# Refining a nanobody against a viral glutaredoxin

The target was a glutaredoxin protein from an unclassified Caudoviricetes virus, or possibly one domain of it: MIKTFYTVYTTSAFECPYCKIALDLLRVYGVDFIVKDINIDAGAREEFLAAGHTKVPQCYREDVLIGGSDKLKEHLRMTLVGAQNEAEIERKTKF

The starting binder was a nanobody (VHH): QVQLVETGGGLVQPGGSLKLSCAASGSIGVFDYMGWYRQAPGKQRELVATMKRSGTTRSEDSVKGRFTISRDNAKNTVYLQMNSLKPEDTAVYYCNAAQEGGGYTLYWGQGTQVTVSS

Here is the predicted structure of the unmutated complex.
């Protein structure tokens, strides 16, 4: 079974409000996610640079780039709320 | 394509001093954040000292009172003055900076080696 998860490239190099917003969004929506801190994790930094990124945060769903915190917010609102509503409707109308 | 270039590293005796410089290559605006980090062999990169656009500074406890971050806006250069150096300060020192703009654009350098040894 493939489980959908999110990845957020962040930095601990300074207080990053946009990074905090991205993580808080993922927590509120209750999705599985991992954090890759490009300041302390050399592998994460290499991935970040190889992808051509220069800004934090960078949010991914599986291997697909979403973008920064504002893009993540829009994505979660449109994708998970809709999926949740659709599943609820399907369950109620199946009977 | 802007890079930060660190200079001023080298070999120094315990108790000695060094001043690191970090200069931007190219034309960039004022940084919202500047910082010095270090990484010793086999260890994670750690914070040394930071400075915000406002001039507010912050230092790691292990270097407080010994290391001072400063900048010269006319030269687009940030400095790390390191005094009372100890063998445990041996590391590669990195300069990082960031600018806000719908996220934080990151700038980093290649690092400069500091070795404190008899």
């Amino acid at each position: 079974m493939i489980k959908t998860f999110y990845t957020v490239y962040t930095t601990s190099a300074f207080e990053c409000p946009y990074c905090k917003i991205a993580l808080d969004l993922l927590r509120v929506y209750g999705v599985d996610f991992i954090v890759k801190d490009i300041n302390i994790d050399a592998g994460a930094r290499e991935e970040f640079l190889a992808a051509g990124h220069t800004k934090v945060p960078q949010c991914y769903r599986e291997d697909v780039l979403i973008g920064g915190s504002d893009k993540l917010k829009e994505h979660l609102r449109m994708t998970l709320v809709g999926a949740q509503n659709e599943a609820e409707i399907e369950r109620k109308t199946k009977f | 394509q802007v890079q930060l270039v660190e200079t001023g590293g080298g070999l120094v005796q315990p108790g000695g001093s060094l001043k690191l410089s970090c200069a931007a290559s190219g034309s960039i605006g004022v940084f919202d954040y500047m910082g010095w980090y270090r990484q010793a062999p086999g260890k994670q990169r750690e914070l040394v000292a930071t400075m915000k656009r406002s001039g507010t500074t912050r230092s790691e406890d292990s270097v407080k009172g010994r290391f001072t971050i400063s900048r010269d806006n006319a030269k687009n250069t940030v400095y790390l003055q390191m005094n009372s150096l100890k063998p445990e300060d041996t590391a590669v020192y990195y300069c990082n900076a960031a600018q806000e703009g719908g996220g934080y654009t990151l700038y980093w350098g290649q690092g400069t080696q500091v070795t404190v040894s008899s």

The site combined target loops carrying Phe14, Cys16 and Thr54 through Pro57 with nearby helical residues such as Tyr18, Phe48 and Leu49. The binder's CDR3 ran along the loops, with backbone hydrogen bonds to Thr54, Lys55 and Val56, while its Tyr33 and Ala98 rested against the target's Phe14. Numbering is sequential along each chain, without an antibody scheme.

All structures and binding changes here were computed, not measured. Each variant was made from, and compared with, the best design so far.

## 1. Y104L

The modeled complex suggested that Y104L, in CDR3, tightened binding greatly. Tyr104 had lain against the target's Phe14, Cys16, Pro17 and Tyr18. Leucine kept only the Cys16 packing and the backbone hydrogen bond to Val56. Elsewhere, binder Asn96 met target Phe14 and binder Leu106 met target Thr11, while binder Glu100 and Thr105 lost contacts.

A smaller hydrophobic side chain may have let the loop settle better, though the contacts alone do not explain the gain. Leu104 was carried forward.

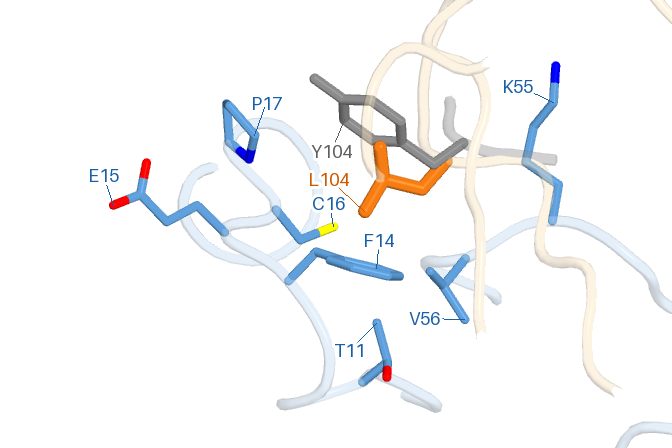
Y104L near target Phe14, Cys16 and Val56, with the old side chain gray, the new one orange and target residues blue. The close-ups each come from a single predicted structure, whose polar contacts are dashed; the description keeps to bonds found in a majority of the models.

## 2. G101N

Following G101N, in CDR3, the complex showed essentially unchanged predicted binding. Asparagine made the same hydrogen bond to target Lys55 as glycine had, and binder Leu104 additionally touched target Val56. That bond used the binder's backbone, which probably explains why a side chain added little. Gly101 stayed.

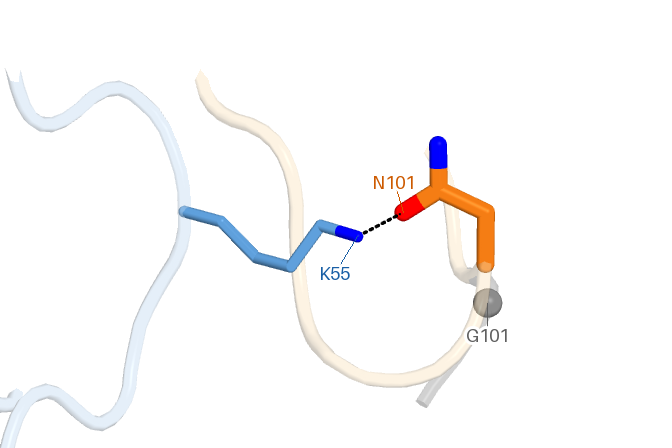
G101N beside target Lys55.

## 3. V30S, G101N and G102R

According to the structural model, V30S, G101N and G102R together increased binding. Position 30, in CDR1, had no lasting target contact either way, and Asn101 kept the backbone bond to Lys55. Gly102 had only grazed the target, whereas arginine packed against and hydrogen-bonded to its Tyr18 and formed a salt bridge with its Asp70.

Arginine's long, positively charged side chain suits an aromatic ring near an acid. It was the likeliest contributor, although this variant did not isolate it. All three replacements were carried forward.

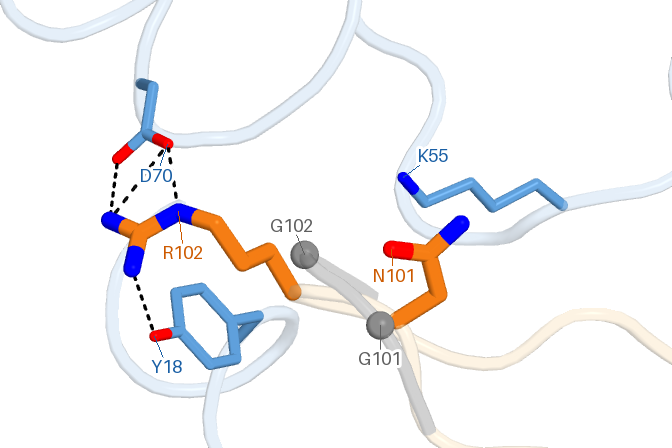
G102R and G101N with target Tyr18, Lys55 and Asp70.

## 4. N101W, G103Y and L104E

Against the best design so far, N101W, G103Y and L104E likely lost heavily on binding. No reliable bound arrangement emerged, so the new contacts were unknown. Bulky rings may have crowded CDR3 near target Lys55, or glutamate may have been ill-suited to leucine's place against target Cys16. The variant was dropped.

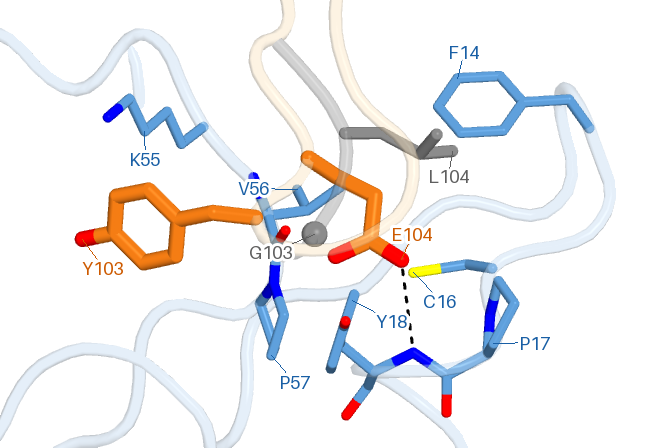
L104E and G103Y near target Cys16, Tyr18 and Val56.

## 5. G35A, A97K and L106N

The modeling suggested that G35A, A97K and L106N loosened binding sharply, and it could not place the binder with confidence. Gly35 in CDR1 and Ala97 in CDR3 had sat at the fringe of target Phe14, while Leu106 had packed against target Thr11, Ile38 and Val56. Added bulk or lost hydrophobic packing could each have been responsible. None was kept.

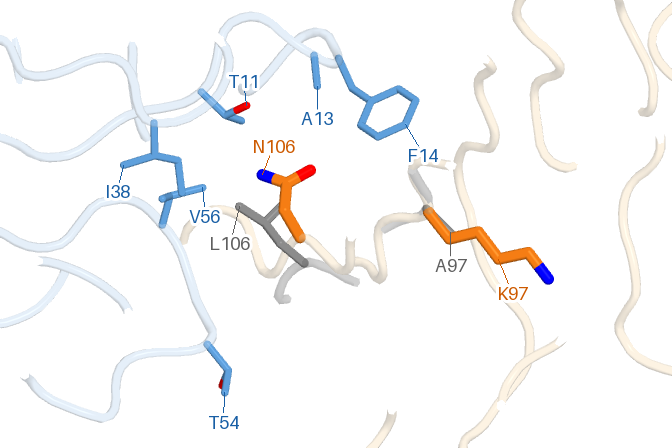
L106N and A97K laid onto the earlier design's pose, near target Phe14, Ile38 and Val56.

## 6. G103L, L104K and T105V

Following G103L, L104K and T105V, predicted binding was severely impaired, and the docking was uncertain. Gly103 and Thr105 had only brushed the target, but they flanked Leu104 and its backbone bond to target Val56. Enlarging the glycine or placing a charge against target Cys16 may have upset this stretch. The variant was discarded.

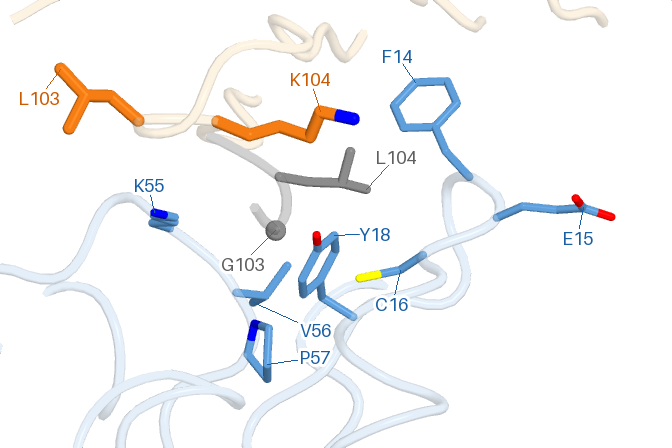
L104K and G103L laid onto the earlier design's pose, near target Cys16, Lys55 and Val56.

## 7. R102W

According to the structural model, R102W decreased binding. Tryptophan still packed against target Tyr18, but the hydrogen bond to it and the salt bridge to target Asp70 disappeared. This lone replacement suggested that arginine's polar tip offered something that packing did not. Arg102 remained.

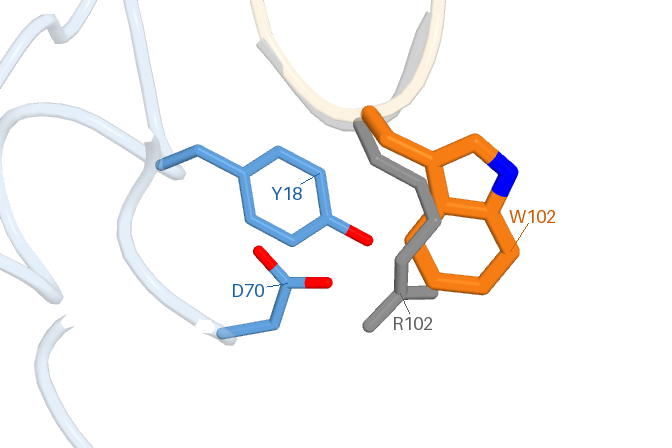
R102W with target Tyr18 and Asp70.

## 8. Y33N, L104I and T105I

Y33N, L104I and T105I likely lost by a wide margin on binding. Asn33, in CDR1, still touched target Phe14. Ile104 kept leucine's contacts and added packing on target Thr11, Phe14 and Val56, while Ile105 settled against target Lys55 and binder Leu106 reached Phe14.

The contacts did not explain the decline, a reminder that touching more of a target need not mean fitting it better. The variant was set aside.

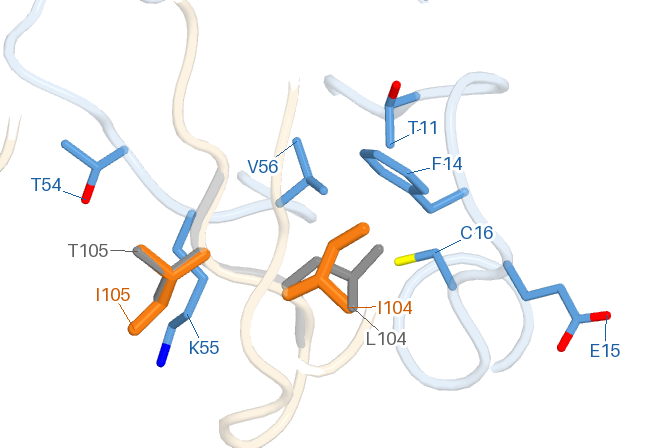
L104I and T105I near target Phe14, Cys16, Lys55 and Val56.

## 9. A97D, N101Q and L104Y

The model suggested that A97D, N101Q and L104Y loosened binding greatly, leaving no dependable pose. Restoring Tyr104 reversed the first variant's predicted gain in sequence terms, and Asp97 may have brought a charge too near target Phe14. Their effects could not be separated from that of lengthening Asn101, whose backbone had held target Lys55. None was retained.

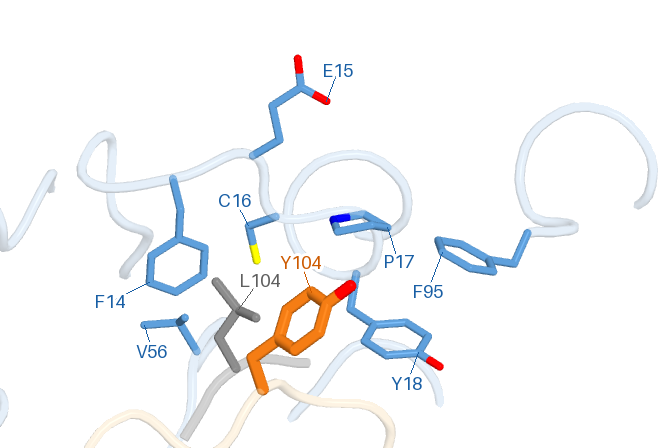
L104Y near target Phe14, Cys16 and Tyr18.

## 10. A98G, G103L and L104W

Following A98G, G103L and L104W, predicted binding was much poorer, and the binder's placement was unresolved. Glycine removed the methyl group with which Ala98 could pack against target Phe14. The other replacements added bulk beside target Cys16 and Val56, perhaps more than would fit. The variant was dropped.

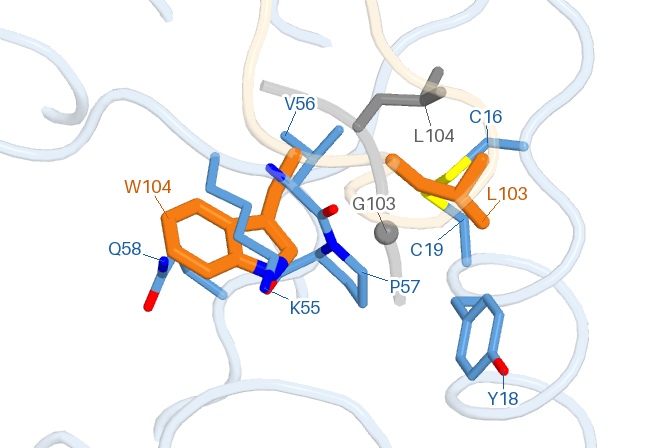
L104W and G103L laid onto the earlier design's pose, near target Cys16, Tyr18 and Val56.

## 11. A97T, N101R and R102M

According to the structural model, A97T, N101R and R102M decreased binding. Thr97 stayed at the edge of target Phe14, and Arg101 preserved the backbone bond to target Lys55. Met102, like tryptophan, packed against target Tyr18 without the hydrogen bond or the Asp70 salt bridge, a plausible cause. An arginine one position earlier did not restore those interactions, and the variant was not kept.

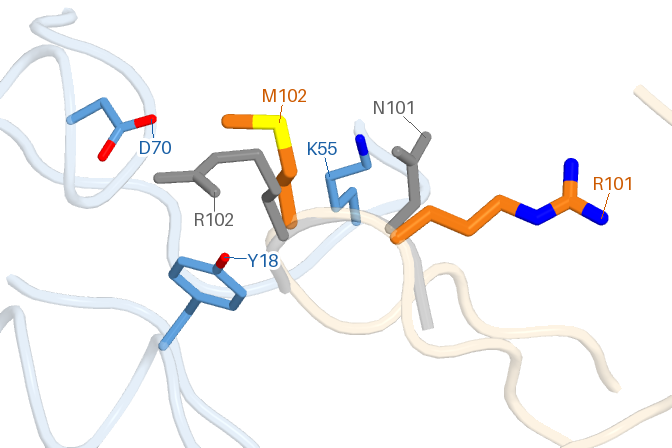
R102M and N101R with target Tyr18, Lys55 and Asp70.

## 12. L106E

Against the best design so far, L106E likely lost badly on binding. Glutamate kept the backbone bond to target Thr54 and the packing on Thr11, even adding a hydrogen bond to Thr11, while binder Thr105 moved against Thr54. However, packing on target Ile38 and Val56 vanished. A hydrogen bond probably could not repay the cost of putting a charge in this hydrophobic spot. Leu106 stayed.

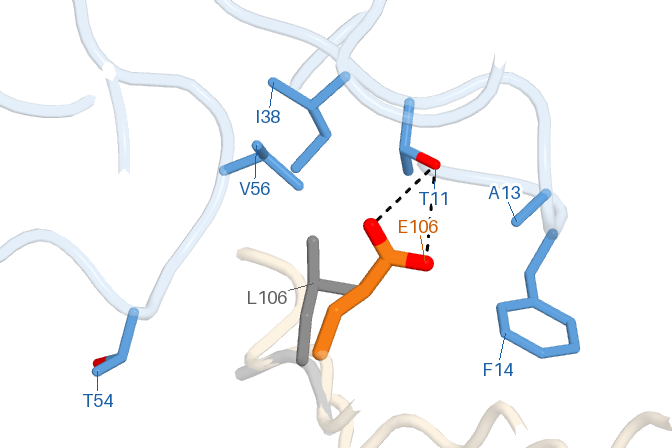
L106E with target Thr11, Ile38, Thr54 and Val56.

## 13. Y33L

The modeled complex suggested that Y33L left binding about the same. Leucine packed against target Phe14 as tyrosine had, implying that this CDR1 contact did not require an aromatic ring. With no clear gain, Tyr33 remained.

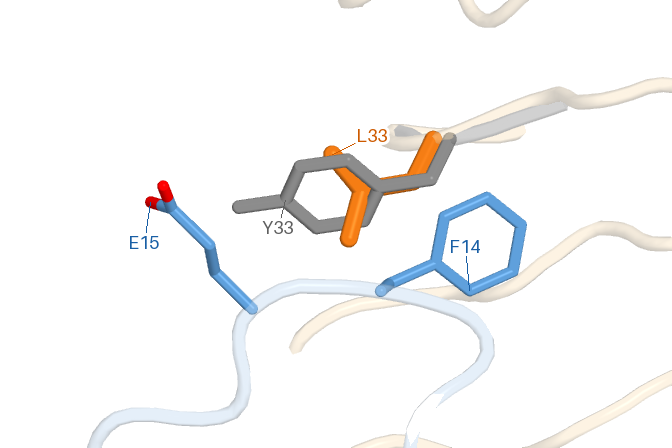
Y33L beside target Phe14 and Glu15.

## 14. N96G, R102I and L104F

Following N96G, R102I and L104F, the complex showed far weaker predicted binding. Gly96, in CDR3, lost contact with target Phe14. Ile102 made a backbone bond to target Lys55 but gave up Tyr18 and Asp70. Phe104 spread across target Phe14, Cys16, Pro17 and Tyr18, and binder Glu100 returned to Tyr18.

This resembled the starting interface, so the variant may have undone both earlier gains. It was discarded.

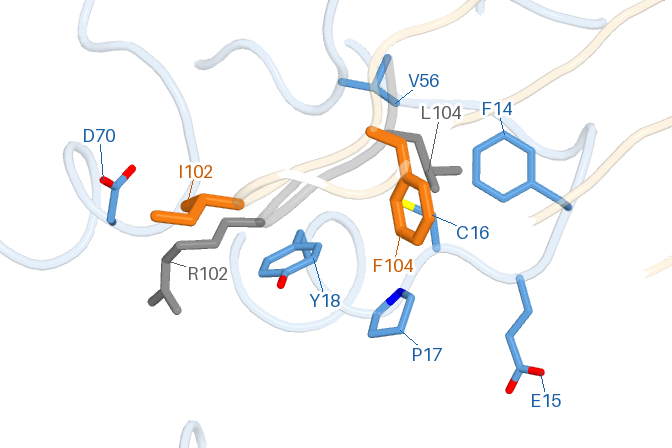
L104F and R102I near target Phe14, Cys16, Tyr18 and Asp70.

## 15. Y33M, G35K and N101R

According to the structural model, Y33M, G35K and N101R decreased binding steeply, and no trustworthy complex emerged. Leucine had been tolerated at 33, and Arg101 had earlier kept its bond to target Lys55. Suspicion therefore fell on a long, charged lysine replacing Gly35 near target Phe14, though this was not tested alone. None was kept.

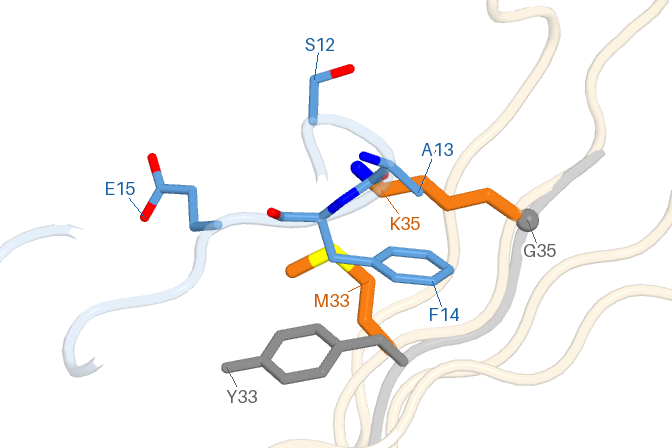
Y33M and G35K laid onto the earlier design's pose, near target Ala13 and Phe14.

## 16. G103F

G103F likely lost heavily on binding. Where glycine had made only glancing contact, phenylalanine packed against target Lys55, Val56, Pro57 and Gly68, and binder residues 104 and 105 also gained packing. Yet binder Asn101 lost its hydrogen bond to Lys55, and Arg102 lost its bond to Tyr18. Glycine's small size or flexibility probably let the loop position these neighbors, consistent with the poor results of variants carrying tyrosine or leucine here. Gly103 stayed.

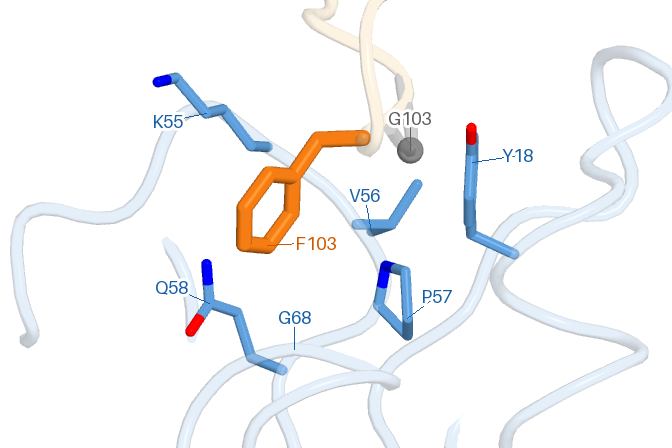
G103F near target Lys55, Val56, Pro57 and Gly68.

## What the predictions favor

The best design overall was variant 3, carrying V30S, G101N, G102R and Y104L, with a confidently modeled interface and far better predicted binding than the start: QVQLVETGGGLVQPGGSLKLSCAASGSIGSFDYMGWYRQAPGKQRELVATMKRSGTTRSEDSVKGRFTISRDNAKNTVYLQMNSLKPEDTAVYYCNAAQENRGLTLYWGQGTQVTVSS

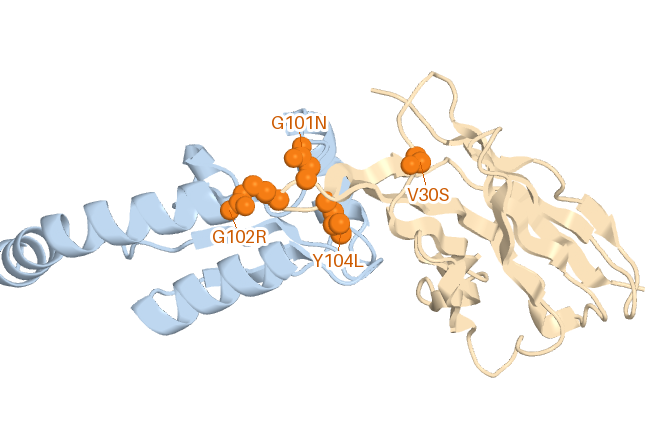
The final complex, with the target pale blue, the binder pale orange and side chains differing from the start as orange spheres.

Around target Phe14, the predictions favored keeping the packing supplied by binder residues 33, 50, 96 and 98, with tyrosine or leucine at 33. The framework's Tyr37 held target Ala13, and its Trp108 covered target Ile38, Arg45, Phe48 and Leu49.

The clearest preferences lay in CDR3, whose backbone at 101, 104 and 106 hydrogen-bonded to target Lys55, Val56 and Thr54. Glycine and asparagine served equally at 101. The model favored arginine at 102 to reach target Tyr18 and Asp70, glycine at 103, leucine at 104 against target Cys16, and hydrophobic leucine at 106 against target Ile38 and Val56.

The predictions argued against losing the charge at 102, adding bulk at 103, returning to tyrosine at 104 or placing an acid at 106. Larger residues at 35 and charges at 97 also looked risky, but were tried only in combination.